# A nanobody against the mannitol-specific phosphotransferase enzyme IIA component

Target, the mannitol-specific enzyme IIA component from Bacillota: MEVLTADNVMLGLPSEERFEAIKRVGKKLVENGYVEEQYIEGMIKREEDISTYIGNGVAIPHAVSEYVKYIKGSGIVIAQYPQGVDFGAGKAYLVIGIAGKGDEHMNILSKIAIVCSEIDNVKKLVSAKDPEEVINTIEREVL

Starting nanobody: QVQLQESGGGLVQPGGSLRLSCAASGTIVMLSHMGWYRQAPGKERELVASIALLGNKNYAESVEGRFTISRDNVKNTLYLQMNSLKPEDTAMYYCRDFDSGSWGQGTQVTVSS

Residues are numbered sequentially along each chain, without an antibody numbering scheme. All structures and binding changes described here were predicted by a computational model, not observed in experiments.

The site on the target combined a largely nonpolar patch, including I54, M106 and A113, with a polar region around R46, D49 and H62. In the starting nanobody, A52, L53 and L54 of CDR2 gathered around target I54, and N56 lay against target Y53. CDR1 placed I28 on target M106 and hydrogen-bonded to target R46 through H33. From CDR3, R96 and D99 formed salt bridges with target D49 and R46, respectively. Each variant was made from, and compared with, the best design up to that point, called the working design.

## F98->L

With F98->L in CDR3, predicted binding was weaker. The phenylalanine had covered target D49 and I50, whereas leucine reached only I50. Nanobody L47 gained a contact with I50, but H33 lost its packing on target T52 and its hydrogen bonds to the backbone of target S51 and Y53. The broad ring may have filled this part of the interface better than a smaller, branched side chain.

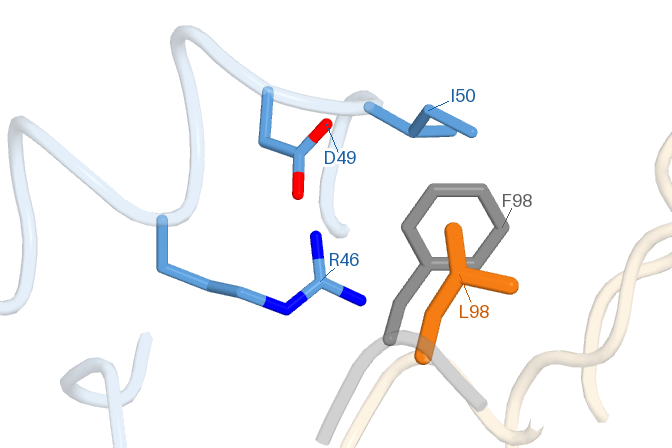
F98->L beside target R46, D49 and I50, with the old side chain in gray, the new one in orange and target residues in blue. Only one of the repeated predictions is pictured each time, with dashes for its possible hydrogen bonds; some don't hold up in repeat predictions, and the text doesn't count them.

## D99->S

The CDR3 mutation D99->S was strongly disfavored by the calculation. Aspartate had formed a salt bridge with target R46 and a hydrogen bond with target H62, and the serine variant could not be placed reliably on the target. Serine is shorter and uncharged, which suggested that this polar region needed the reach and charge of a carboxylate.

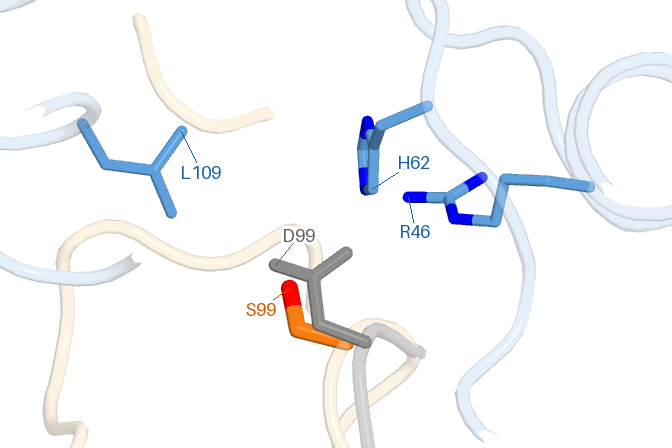
D99->S, laid onto the earlier design's pose, with target R46, H62 and L109.

## L54->F, R96->H and S100->R

Combining L54->F in CDR2 with R96->H and S100->R in CDR3 made predicted binding much weaker, and left the binding arrangement uncertain. L54 had nestled between the target's I54–N56 loop and helix residues A113, C116 and S117, where a rigid ring might fit poorly. Histidine, being mostly neutral, was unlikely to preserve the salt bridge to target D49, and arginine added bulk where S100 had only grazed target S65. No single mutation could be blamed.

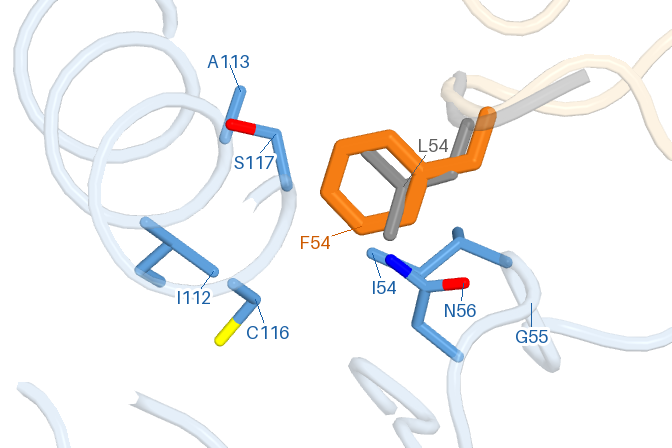
L54->F among target I54, G55, N56, A113, C116 and S117.

## L54->W, F98->W and D99->N

The variant carrying L54->W, F98->W and D99->N scored far below the working design and had no dependable modelled pose. The tryptophans enlarged side chains that already lay against the target, L54 by the I54 loop and F98 by D49 and I50. Asparagine kept the shape of D99 but removed the charge facing target R46. Crowding and loss of the salt bridge were both plausible causes.

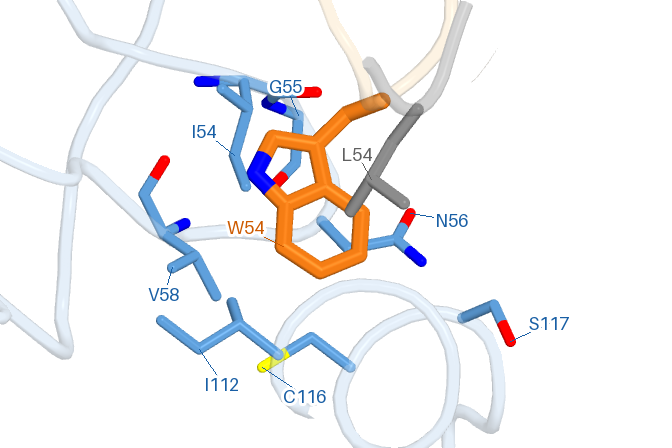
L54->W, laid onto the earlier design's pose, with target I54, G55, N56, I112, C116 and S117.

## L54->V

On its own, L54->V gave weaker predicted binding. Leucine had packed against both the target loop and the helix, while its backbone hydrogen-bonded to that of target I54. The valine complex was too uncertain for contacts to be assigned. Valine is also hydrophobic, but it is shorter and branches nearer the backbone, so length and shape probably mattered here.

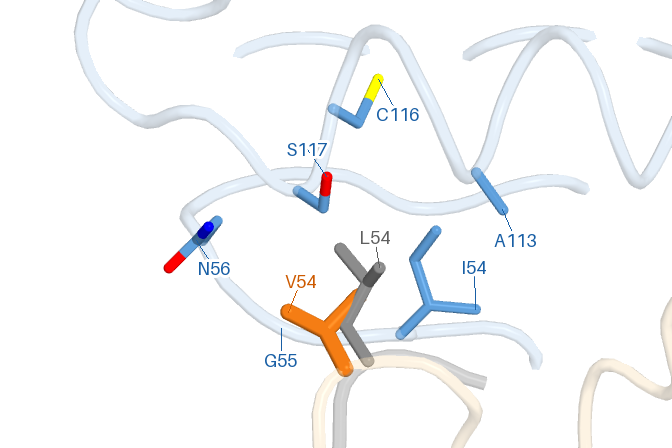
L54->V with target I54, G55, N56, A113, C116 and S117.

## I28->V, N56->Y and R96->M

Together, I28->V, N56->Y and R96->M scored about level with the working design and were not retained. In CDR1, V28 kept the contact with target M106. In CDR2, Y56 still lay on target Y53 and also reached target A89, packing against it and hydrogen-bonding to its backbone. M96 gave up the salt bridge to target D49 and found no steady partner. A gain may have offset a loss, or each effect may have been small.

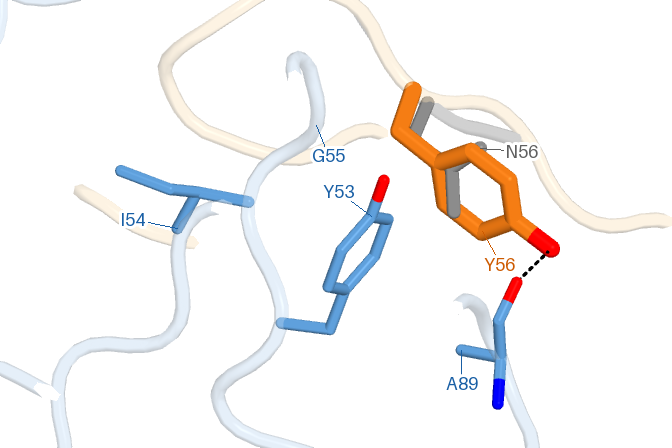
N56->Y near target Y53, I54, G55 and A89.

## S32->N, N56->Y and R96->W

Predicted binding became much weaker with S32->N, N56->Y and R96->W, and the model gave no trustworthy complex. S32 in CDR1 had sat at the edge of contact with target R46, I54, I60 and H62, perhaps with little room to grow. Tryptophan replaced the partner of target D49 with a bulky, uncharged ring. Because Y56 had been accommodated in the previous variant, suspicion fell mainly on these other mutations.

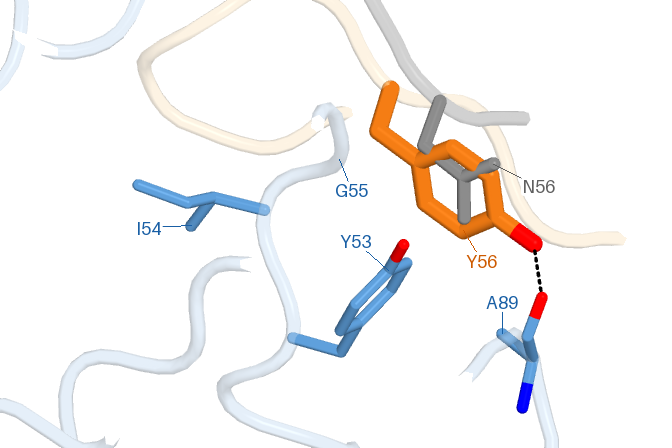
N56->Y with target Y53, I54, G55 and A89.

## G101->E

The calculation favored G101->E in CDR3, and this variant became the working design. Glycine had made no lasting contact, whereas glutamate packed against target V64 and hydrogen-bonded to target S65. Elsewhere, nanobody L31 gained a contact with target S110, and H33 lost its hydrogen bond to the target Y53 backbone. A long side chain with a polar tip appeared to extend the interface onto previously unused surface.

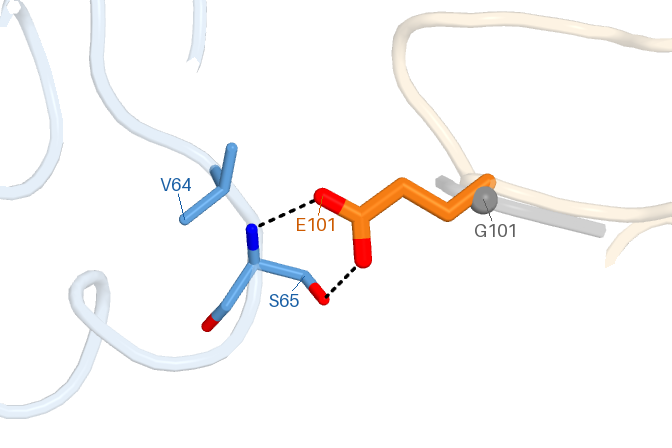
G101->E beside target V64 and S65.

## E101->V

E101->V scored below the new working design. Valine only brushed target V64 and could not form the side-chain hydrogen bond to S65. Nanobody L31 also lost target S110, although H33 regained its bond to target Y53 and D99 formed a backbone hydrogen bond with target S65. Position 101 seemed to need reach, and perhaps polarity, more than hydrophobicity, so glutamate stayed.

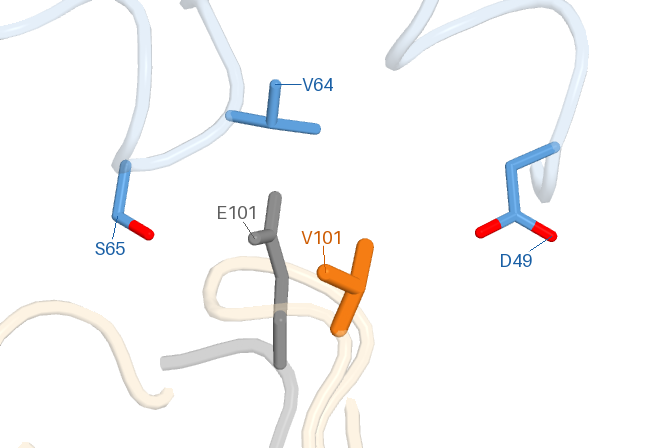
E101->V with target D49, V64 and S65.

## V29->E, L53->R and L54->R

The combination of V29->E, L53->R and L54->R was heavily disfavored by the calculation, and no reliable pose emerged. V29 in CDR1 had lacked a steady contact, but both leucines had packed on target I54 and A113. Burying charged groups against that nonpolar surface would cost them their hydration, a likely explanation although the mutations were not separated.

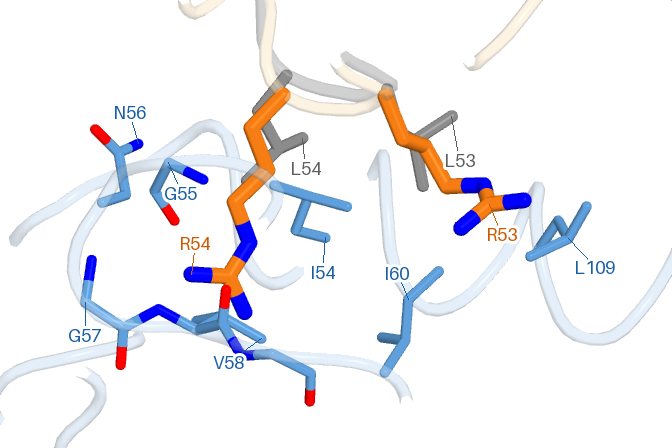
L53->R and L54->R, laid onto the earlier design's pose, with target I54, G55, N56, I60 and L109.

## L54->G

With L54->G, predicted binding was much weaker and the nanobody's placement was uncertain. Glycine could in principle keep the backbone hydrogen bond to target I54, but it had no side chain to set against A113, C116 and S117, and it would make the loop more flexible. The penalty exceeded that for valine, consistent with a need to fill this space.

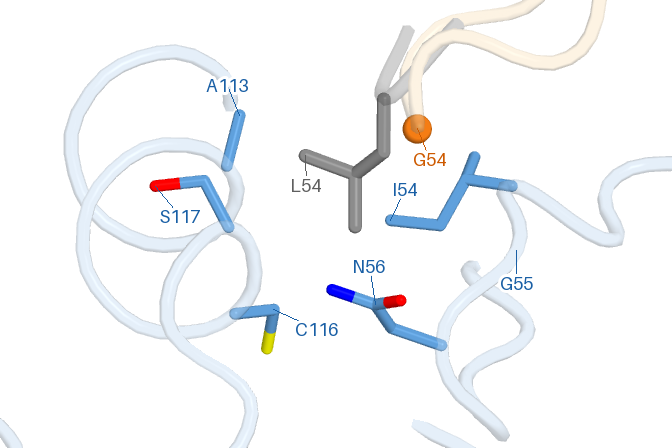
L54->G with target I54, G55, N56, A113, C116 and S117.

## L53->D

L53->D scored far below the working design, with no credible pose on the target. Leucine had rested on target I54 and A113, neither of which has a side chain able to compensate a charge. Aspartate probably both removed hydrophobic packing and resisted burial.

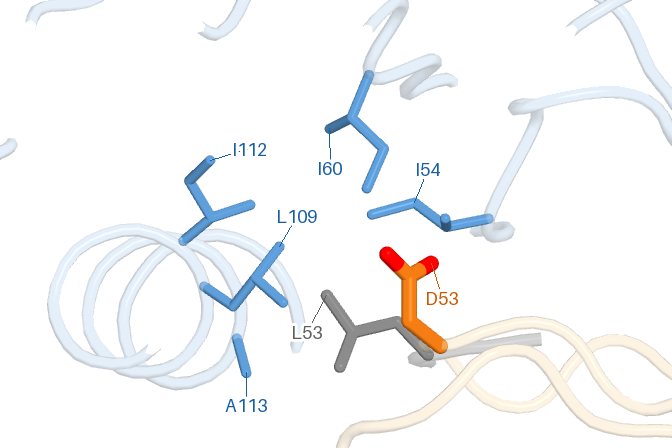
L53->D, laid onto the earlier design's pose, with target I54, I60, L109, I112 and A113.

## L53->M

Predicted binding was essentially unchanged by L53->M, and leucine was kept. Methionine preserved the contacts with target I54 and A113 and extended to L109 and I112. Set beside the aspartate result, this suggested that the position required nonpolar character but allowed some variation in shape. The extra contacts brought no evident advantage.

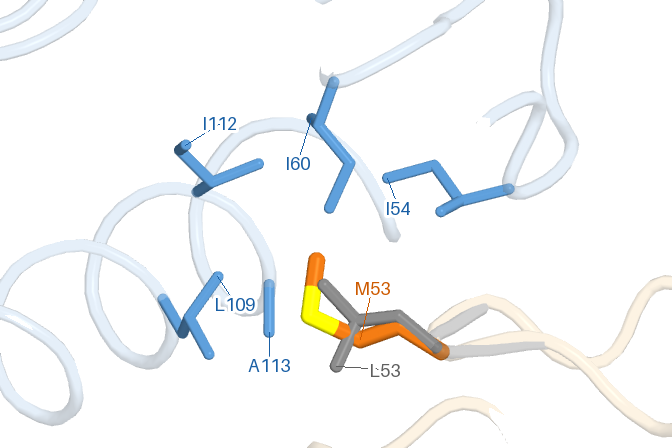
L53->M among target I54, I60, L109, I112 and A113.

## H33->T

The CDR1 mutation H33->T scored about the same as the working design, which was left as it was. Histidine and threonine both packed on target I50. The imidazole ring therefore seemed dispensable in this background, where a smaller polar side chain could make a similar contact.

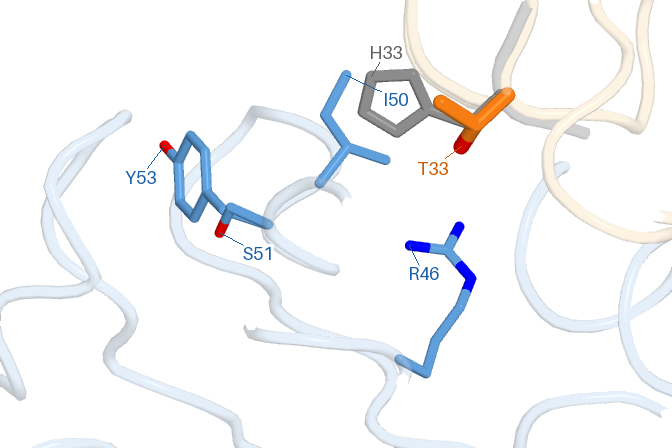
H33->T with target R46, I50, S51 and Y53.

## N56->F

Predicted binding was stronger with N56->F, which was carried into the working design. The nanobody's asparagine had touched target Y53 and G55, and phenylalanine added I54 and A89. Nanobody L53 also gained a contact with target L109. An aromatic ring probably covered this loop surface better than a small amide. Tyrosine had likewise reached A89, but had been tried only alongside other mutations, so the two rings could not be ranked.

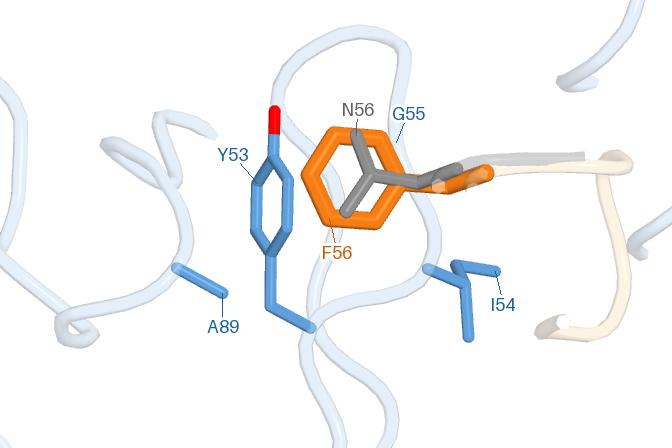
N56->F against target Y53, I54, G55 and A89.

## H33->T, G55->N and K57->T

The variant with H33->T, G55->N and K57->T scored above the working design and replaced it. T33 kept a hydrogen bond that histidine had made to target R46 in this background, but lost the packing on I50. Nanobody positions 55 and 57, in CDR2, made no persistent contact before or after. D99 gained packing on target H62 and a backbone hydrogen bond with target S65, while E101 lost its bond to S65 and lay near the like charge of target E66.

These contacts did not clearly explain the gain. Since H33->T alone had been neutral earlier, an indirect effect on CDR2 conformation was possible, but no mutation could be credited individually.

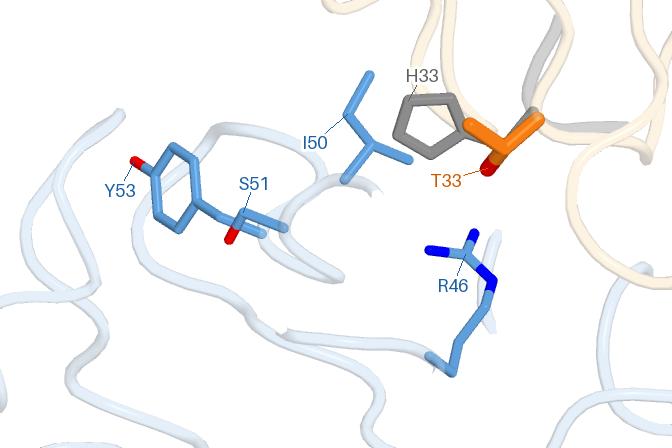
H33->T beside target R46, I50, S51 and Y53.

## I28->L, L54->F and E101->A

The calculation strongly disfavored the combination of I28->L, L54->F and E101->A. L28 still touched target M106, and F54 met the same target residues as leucine had, but neighboring L53 lost its packing on target L109 and I112. A101 gave up the contact with target V64, along with the potentially repulsive approach to E66. The larger ring may have displaced CDR2, and alanine may have been too short, although their contributions could not be separated.

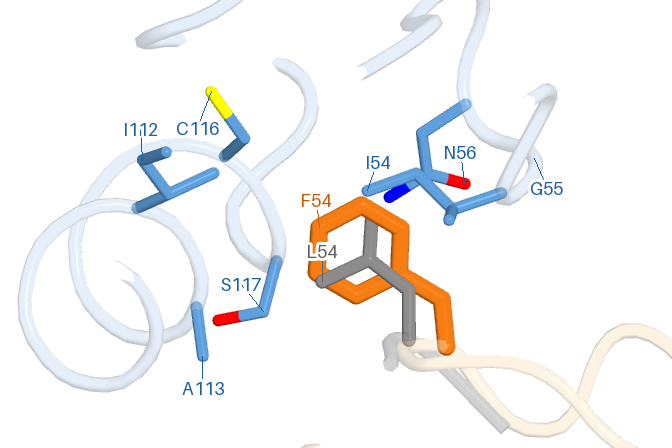
L54->F with target I54, G55, N56, I112, A113, C116 and S117.

## The resulting design

The best design overall carried H33->T, G55->N, N56->F, K57->T and G101->E. Its predicted binding was much stronger than that of the starting nanobody, and its interface was modelled with confidence.

Final nanobody: QVQLQESGGGLVQPGGSLRLSCAASGTIVMLSTMGWYRQAPGKERELVASIALLNFTNYAESVEGRFTISRDNVKNTLYLQMNSLKPEDTAMYYCRDFDSESWGQGTQVTVSS

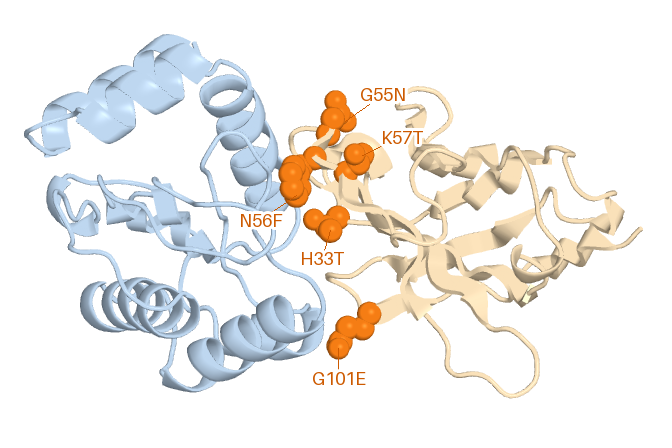
The whole final complex, with the target in pale blue, the nanobody in pale orange and side chains that differ from the start as orange spheres.

## What this target wants from a binder

The predictions favored a hydrophobic CDR2 fitted around target I54. Leucine suited nanobody position 54, between that loop and target A113, C116 and S117. Smaller residues were disfavored there, as was every combination containing an aromatic residue or arginine at that position. Position 53 accepted leucine or methionine against the nonpolar helix face, and phenylalanine at position 56 extended the coverage over target Y53 and A89. In CDR1, I28 and L31 added packing around target M106, while position 33 accommodated histidine or threonine beside R46.

In CDR3, the calculation favored aspartate at position 99 facing target R46 and H62, phenylalanine over leucine at position 98 against D49 and I50, and glutamate at position 101 reaching V64. R96 paired with target D49, although one combination lost that salt bridge without a net penalty. The changes to avoid, according to these predictions, were placing charge on the nonpolar patch, resizing L54, removing the D99 carboxylate and shortening E101.